# Side-chain changes in an antibody Fv against the Sog CHRD domain

The target is a CHRD domain of the *Drosophila melanogaster* dorsal-ventral patterning protein Sog.

Target sequence (residues named without a prefix): IFQTLLAPHSAESSTKSSGLAWVYLNTDGSLAYNIETEHVNTRDRPNISLIEEQGKRKAKLEDLTPSFNFNQAIGSVEKLGPKVLESLYAGELGVNVATEHETSLIRGRLVPRPV

Starting Fv (heavy chain H: and light chain L:, each numbered sequentially): VH: QVQLVQSGAEVKKPGASVKVSCKASGYNFTRNLMHWVRQAPGQGLEWMGRIFPLLNVQKYAPRLQDRVTMTRDTSTSTVYMELSSLRSEDTAVYYCARIIRQGELHFDYWGQGTTVTVSS VL: DVVMTQSPLSLPVTLGQPASISCKSSQSLLDFLSFNNLNWFQQRPGQSPRRLIYEISNRDSGVPDRFSGSGSGTDFTLKISRVEAEDVGVYYCMQTFNSPYTFGQGTRLEIK

A model of the two together, with the target as the first chain:
């Protein structure tokens, strides 16, 4: 299981928005996800995405917004290729929550959960 | 409990190849990246590359990309680093290391190092 | 390539006194996902390296609390509040922001 807190990029941000994301790799290669948000205003038309990042290069892998309801997005992403799975295990995947006003309101990098 | 045990020291002539092994135990070998780092005598550390054993995917430092090959044997939990067309500046101690980028696993592990000497 | 520059390269310190090591990167190490891609390693004489600090300021398990890291963006510092004899060795910063991963030149800490 992989998880992250979702927080503003800067500690000096005035936003109260936050979140928590869990990602689970199924045996069929799909990723199950559960993303909970707090203080993310639906009127700002939030966009939730799975991001791959290495250095300054960012790529949106999946738009999770269709599964977002009130303060939670739950669903699964169909089979991801071996390079994306390597990126997950390498700590190169994360979750981003954008709005119509900000390209990133809160975000976090998926890390293995200690059990 | 985690152990990375490397093969013994090597003496090579310029133009030859060397293959260093790193046998892992005490953790899930295939689901953890393995890095190779070298250190020339009296010099600092140089990252050479990494391998993801589960999917056999490698990433190499561009300076070495044409001469380095990393492979693995999942049945023996062993990673290999091969460096070809050796030069005197390749004389170094070569380390395998499990370096975890994410903070929730709060430790790293390094092999004991393998000295490779390239002399004519 | 991201260049990591350490100073000083040689650091003689009296036992019990503080030590401070600087590391500067040629570009910001803060990525979009808000992770800080700066690590500190210690190499004692005759031994393999050991990570002390990950993500700028977090100590690895078993690292004494006299070690601390700080900084942001391109400027980073490793501090030892009270140097002990076992702290002799070479200290390296390392960036994991962009491939190839790169180390600073090293700072040799010695007891004077």
């Amino acid at each position: 299981i992989f998880q992250t807190l979702l927080a503003p990029h800067s500690a000096e941000s005035s936003t109260k928005s936050s979140g928590l994301a869990w990602v689970y790799l199924n045996t069929d290669g799909s990723l199950a996800y559960n993303i909970e948000t707090e203080h993310v205003n639906t009127r700002d038309r939030p966009n939730i995405s799975l991001i791959e990042e290495q250095g300054k290069r960012k790529a949106k892998l999946e738009d999770l917004t269709p599964s977002f309801n009130f303060n939670q997005a739950i669903g699964s992403v169909e089979k991801l290729g071996p390079k994306v799975l390597e990126s997950l295990y390498a700590g190169e995947l994360g979750v981003n929550v954008a709005t119509e006003h900000e390209t990133s309101l809160i975000r976090g990098r998926l890390v293995p959960r200690p059990v | 409990q985690v152990q990375l045990v490397q093969s013994g020291a090597e003496v090579k002539k310029p133009g030859a190849s060397v293959k260093v092994s790193c046998k892992a135990s005490g953790y899930n070998f295939t689901r953890n990246l393995m890095h190779w780092v070298r250190q020339a005598p009296g010099q600092g550390l140089e990252w050479m590359g990494r391998i993801f054993p589960l999917l056999n995917v490698q990433k190499y430092a561009p300076r070495l990309q044409d001469r380095v090959t990393m492979t693995r044997d999942t049945s023996t939990s062993t990673v290999y680093m091969e460096l070809s067309s050796l030069r005197s500046e390749d004389t170094a101690v070569y380390y395998c290391a499990r370096i975890i980028r994410q903070g929730e696993l709060h430790f790293d592990y390094w092999g004991q190092g393998t000295t490779v000497t390239v002399s004519s | 390539d991201v260049v990591m520059t350490q100073s000083p390269l040689s650091l003689p310190v009296t036992l019990g006194q503080p030590a401070s090591i600087s590391c500067k990167s040629s570009q910001s190490l803060l990525d979009f996902l808000s992770f800080n891609n700066l690590n500190w390693f210690q190499q004692r004489p005759g031994q393999s390296p050991r990570r002390l600090i990950y993500e700028i300021s977090n100590r690895d398990s078993g690292v004494p609390d006299r070690f601390s890291g700080s900084g942001s963006g391109t400027d980073f510092t490793l501090k030892i509040s009270r140097v002990e004899a076992e702290d002799v060795g070479v200290y390296y910063c390392m960036q994991t922001f962009n491939s190839p991963y790169t180390f600073g030149q090293g700072t040799r800490l010695e007891i004077k």

Every structure and every effect on binding described here comes from calculation, not from experiment.

## Round 1: L:F97→K

Putting lysine in place of this CDR-L3 phenylalanine probably lowers predicted affinity. Neither version can be placed reliably on the target, so contacts offer no explanation. The starting design remains the running best.

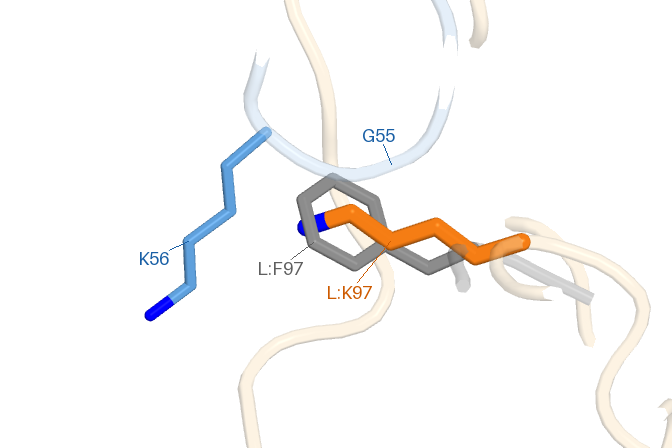
L:F97→K near target G55 and K56, with the old side chain gray, the new one orange and target residues blue. Here and below, any dashes link polar atoms that lie close in one sampled model; the text counts only contacts that most of the models share.

## Round 2: H:V57→H

Histidine at this CDR-H2 position outperforms valine in silico and enters the running best. The complex now has a well-defined arrangement, with H:H57 lying against the helical residue E86 and hydrogen-bonding to it. Valine's side chain cannot make such a bond, which may explain the gain.

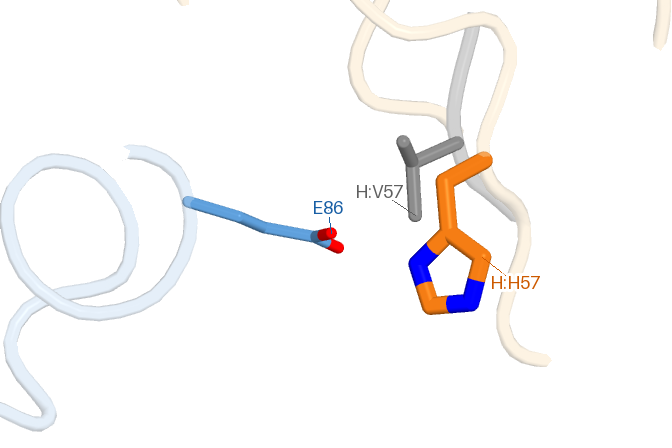
H:V57→H beside target E86.

## Round 3: H:R31→V + H:L55→H

Predicted affinity is essentially unchanged, and the pair is set aside. In CDR-H1, valine touches Y89 as arginine does, while in CDR-H2 histidine reaches L85 as well as P82. Gains and losses elsewhere may cancel: H:E104 forms a salt bridge with R113, but L:D31 loses one with R109.

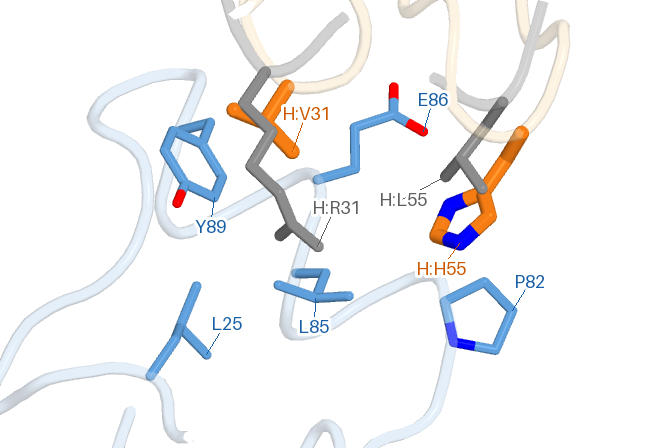
H:R31→V + H:L55→H with target P82, L85, E86 and Y89.

## Round 4: H:L105→F + L:L33→F

The calculation slightly favors the two phenylalanines, and both are kept. In CDR-H3, H:F105 retains leucine's contact with P114. In CDR-L1, L:F33 gives up contact with E53, including a backbone hydrogen bond, but spreads from G94, G108 and R109 onto I51, L93 and R107. A broad ring plausibly suits strands whose glycines leave room, although neither change is tested alone.

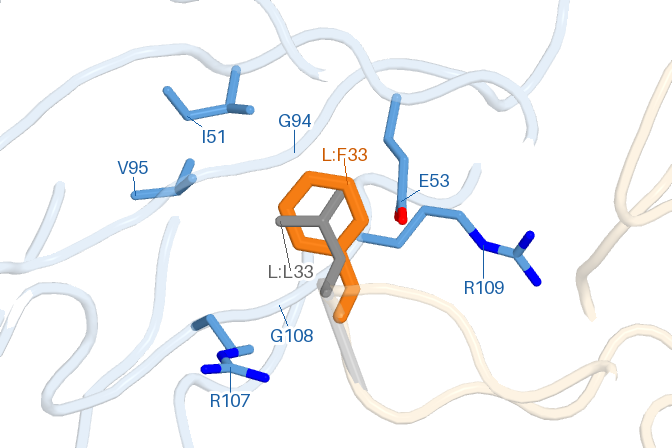
L:L33→F against target I51, E53, G94 and R107 to R109.

## Round 5: H:L55→Y + L:D31→S

This pair performs about as well as the running best in silico and is not adopted. Serine in CDR-L1 replaces a like-charge approach to E53 with a hydrogen bond, but sacrifices the salt bridge to R109. Tyrosine reaches L85, while H:L33 and H:F52 slip off Y89. These trades appear to balance.

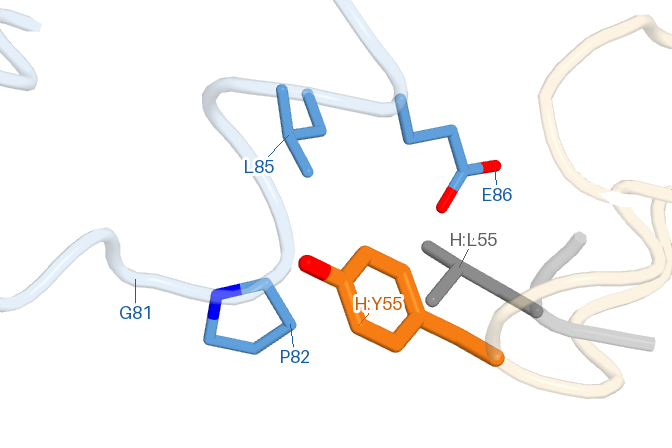
H:L55→Y near target P82, L85 and E86.

## Round 6: H:K59→R + H:H106→A + L:N98→Y

Together these changes are predicted to diminish binding, so none is kept. H:R59 in CDR-H2 preserves a hydrogen bond to Q54 and pairs with E92, but approaches the positive R57. Alanine in CDR-H3 loses histidine's contact with P112, and tyrosine in CDR-L3 touches K56 as well as G55. Repulsion or lost packing could outweigh the additions.

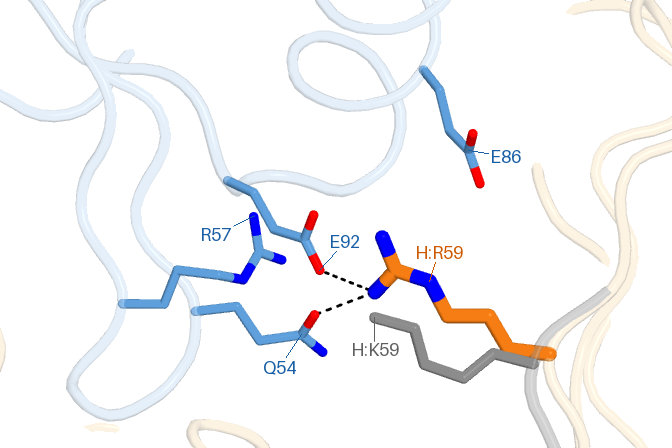
H:K59→R among target Q54, R57, E86 and E92.

## Round 7: L:D31→R

Predicted affinity is far lower after this charge reversal, which is discarded. Aspartate, though close to E53, forms a salt bridge with R109; with arginine, the Fv has no reliable placement. A long, positive side chain may be repelled by R109 or may simply not fit.

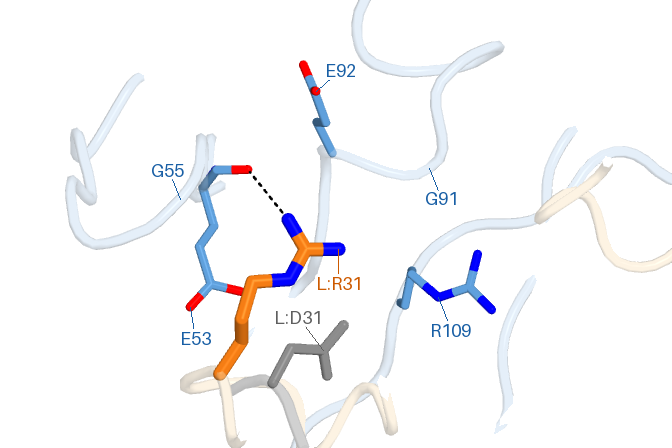
L:D31→R with target E53, E92 and R109.

## Round 8: H:R31→M + H:H57→A + H:K59→H

The combination underperforms in silico, and the running best stands. Methionine rests on Y89 without arginine's hydrogen bond, alanine scarcely reaches E86, and H:H59 bonds to E86 instead of Q54. H:R50 also switches its salt bridge from E86 to E92. Given round 2, losing H:H57 is a likely contributor, though its effect is not isolated.

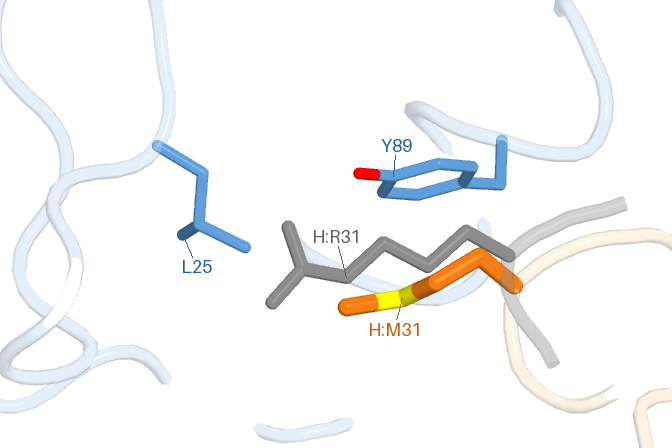
H:R31→M beside target L25 and Y89.

## Round 9: H:R31→I + L:N98→D

These changes are predicted to boost binding, and both join the running best. L:D98 stays against G55 and adds a salt bridge to R57, which neutral asparagine cannot form. H:I31 still touches Y89, without the hydrogen bond. The new charge pair is an attractive explanation, but isoleucine may contribute too.

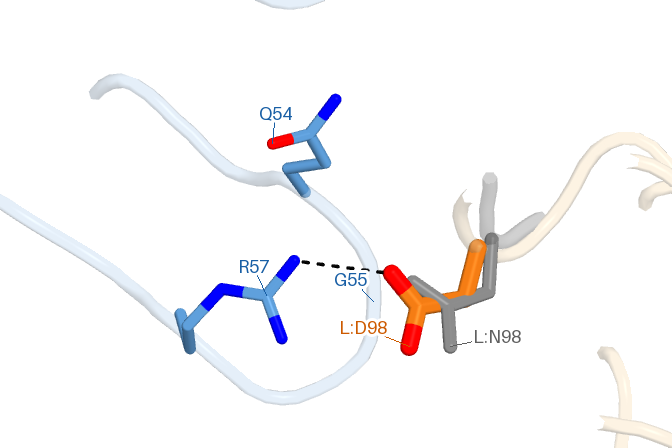
L:N98→D near target Q54, G55 and R57.

## Round 10: H:L54→Y + L:F97→L

The calculation disfavors this pair, and it is dropped. Tyrosine in CDR-H2 only grazes L85, where leucine sits snugly. L:L97 keeps the main-chain hydrogen bond to G55 but lacks phenylalanine's contact with K56, and H:K59 loses its bond to Q54. Looser packing at either changed site could be responsible.

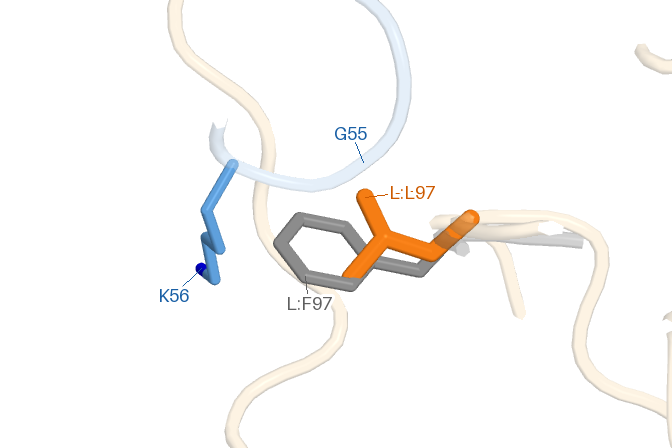
L:F97→L beside target G55 and K56.

## Round 11: H:L55→Y + H:R101→K + L:F97→W

Predicted affinity is slightly higher, so all three changes carry forward. Tyrosine retains contact with P82 and L85, and tryptophan with G55 and K56. In CDR-H3, lysine gives up arginine's hydrogen bond to the G91 backbone but only brushes the like-charged R109. Meanwhile, L:Y101 gains a hydrogen bond to E92. Reduced repulsion and larger rings may each help.

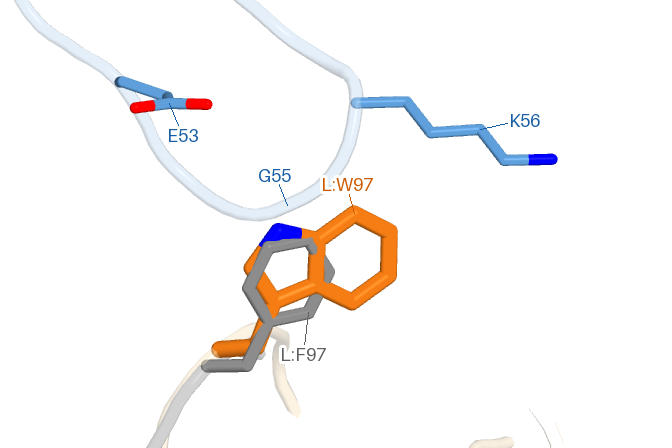
L:F97→W with target E53, G55 and K56.

## Round 12: H:L54→W + L:S34→L

The calculation finds little difference, leaving the running best in place. Tryptophan improves contact with L85, and neighboring H:Y55 leaves that residue to hydrogen-bond with E86 and the P82 backbone. In CDR-L1, leucine exchanges serine's bond to the backbone of target H9 for packing. The extra bulk seems only to rearrange contacts.

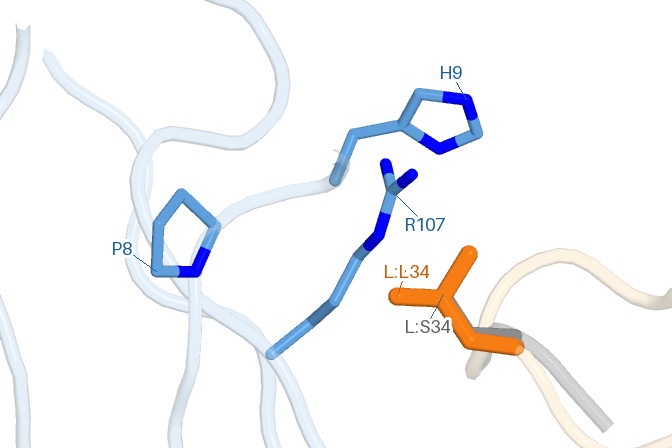
L:S34→L near target P8, H9 and R107.

## Round 13: L:S34→G + L:F35→L

Modelled binding stays level, and neither change is retained. Glycine loses serine's hydrogen bond to target H9, but L:D31 picks up a backbone hydrogen bond to that residue, perhaps compensating. Leucine lies against R109 as phenylalanine does.

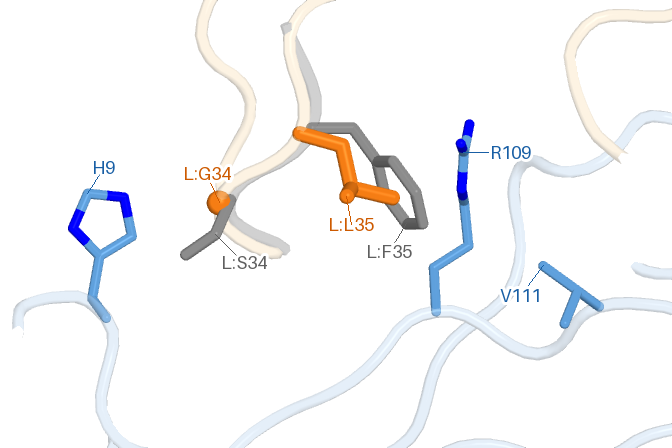
L:S34→G + L:F35→L with target H9, R109 and V111.

## Round 14: L:D31→S + L:S34→G

This design outperforms the running best in silico and replaces it. Serine turns the like-charge encounter with E53 into a hydrogen bond, glycine releases target H9, and H:K101 gains a salt bridge to E92.

Each change has already appeared in a pair with no net effect. Unlike in round 5, however, the aspartate being replaced has no salt bridge to R109, so removing it may now cost less. The accompanying change also differs, leaving the cause uncertain.

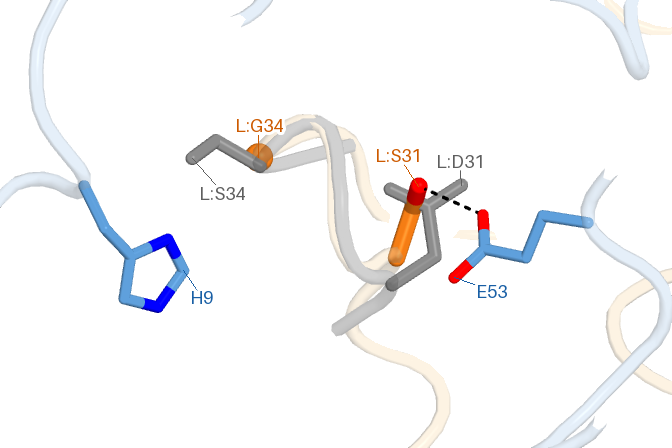
L:D31→S + L:S34→G beside target H9 and E53.

## Round 15: H:H57→L + H:H106→G

Replacing both histidines lowers predicted affinity, so they stay. Leucine touches P82 and E86 but cannot hydrogen-bond to the carboxylate, and glycine loses P112. New CDR-H3 contacts with V111 and P112 apparently fail to compensate. Rounds 6 and 8 point the same way, although neither histidine is ever removed alone.

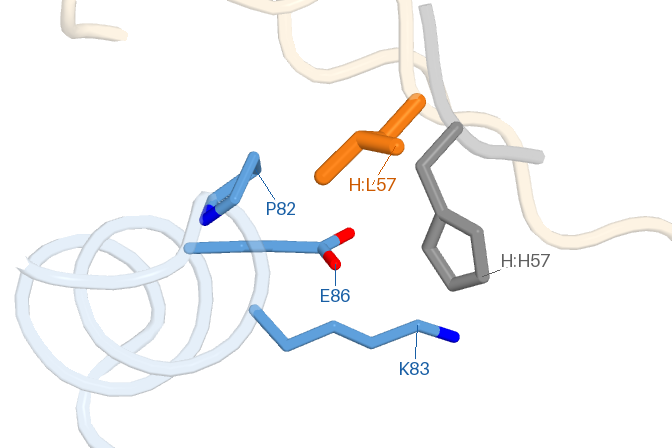
H:H57→L near target P82, K83 and E86.

## Round 16: L:L29→V + L:F35→I

These CDR-L1 changes are slightly disfavored by the calculation and are left out. Neither residue at L:29 makes lasting contact with the target, and isoleucine still touches R109. The cost may be indirect, since L:S31 loses its bond to E53 and H:F52 leaves L85.

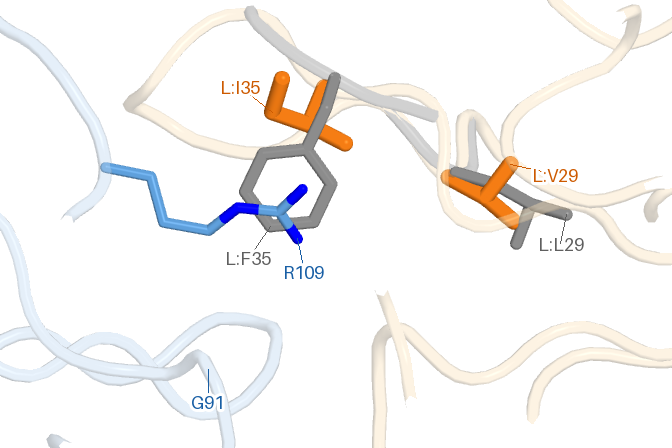
L:L29→V + L:F35→I with target G91 and R109.

## The resulting design and what the target wants

The best design overall comes from round 14. It far outperforms the start in silico and has a confidently predicted interface. It carries H:R31→I + H:L55→Y + H:V57→H + H:R101→K + H:L105→F, together with L:D31→S + L:L33→F + L:S34→G + L:F97→W + L:N98→D.

Final sequence: VH: QVQLVQSGAEVKKPGASVKVSCKASGYNFTINLMHWVRQAPGQGLEWMGRIFPLYNHQKYAPRLQDRVTMTRDTSTSTVYMELSSLRSEDTAVYYCARIIKQGEFHFDYWGQGTTVTVSS VL: DVVMTQSPLSLPVTLGQPASISCKSSQSLLSFFGFNNLNWFQQRPGQSPRRLIYEISNRDSGVPDRFSGSGSGTDFTLKISRVEAEDVGVYYCMQTWDSPYTFGQGTRLEIK

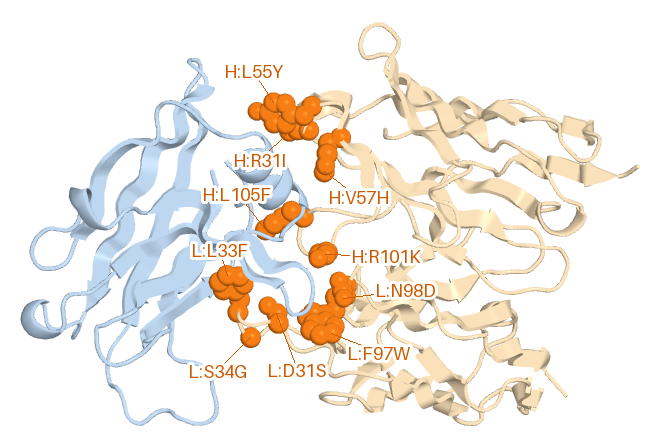
The final complex, with the target pale blue, the binder pale orange and side chains that differ from the start as orange spheres.

Along the target's helical surface, the predictions favor a hydrogen-bonding histidine at H:57 facing E86, the only gain traced to a single change. Around it, nonpolar and aromatic side chains at H:31, H:52 and H:55 cover P82, L85 and Y89. Rings are also favored elsewhere, on evidence from combined changes: L:F33 over G94 and G108, L:W97 against G55 and K56, and H:F105 and H:H106 on P114 and P112. L:F32 adds backbone hydrogen bonds to E53 and R107.

The favored design matches charge locally. H:R50 and H:K101 meet the acidic patch of E86 and E92, L:D98 pairs with R57, and L:E55 with R109. Near E53, a small, neutral serine at L:31 is favored when combined with glycine at L:34.

The predictions argue most strongly against arginine at L:31. They also disfavor combinations that remove the histidine at H:57 or H:106 and, more tentatively, loss of the ring at L:97. Extra bulk at H:54 brings no predicted benefit in either combination tried.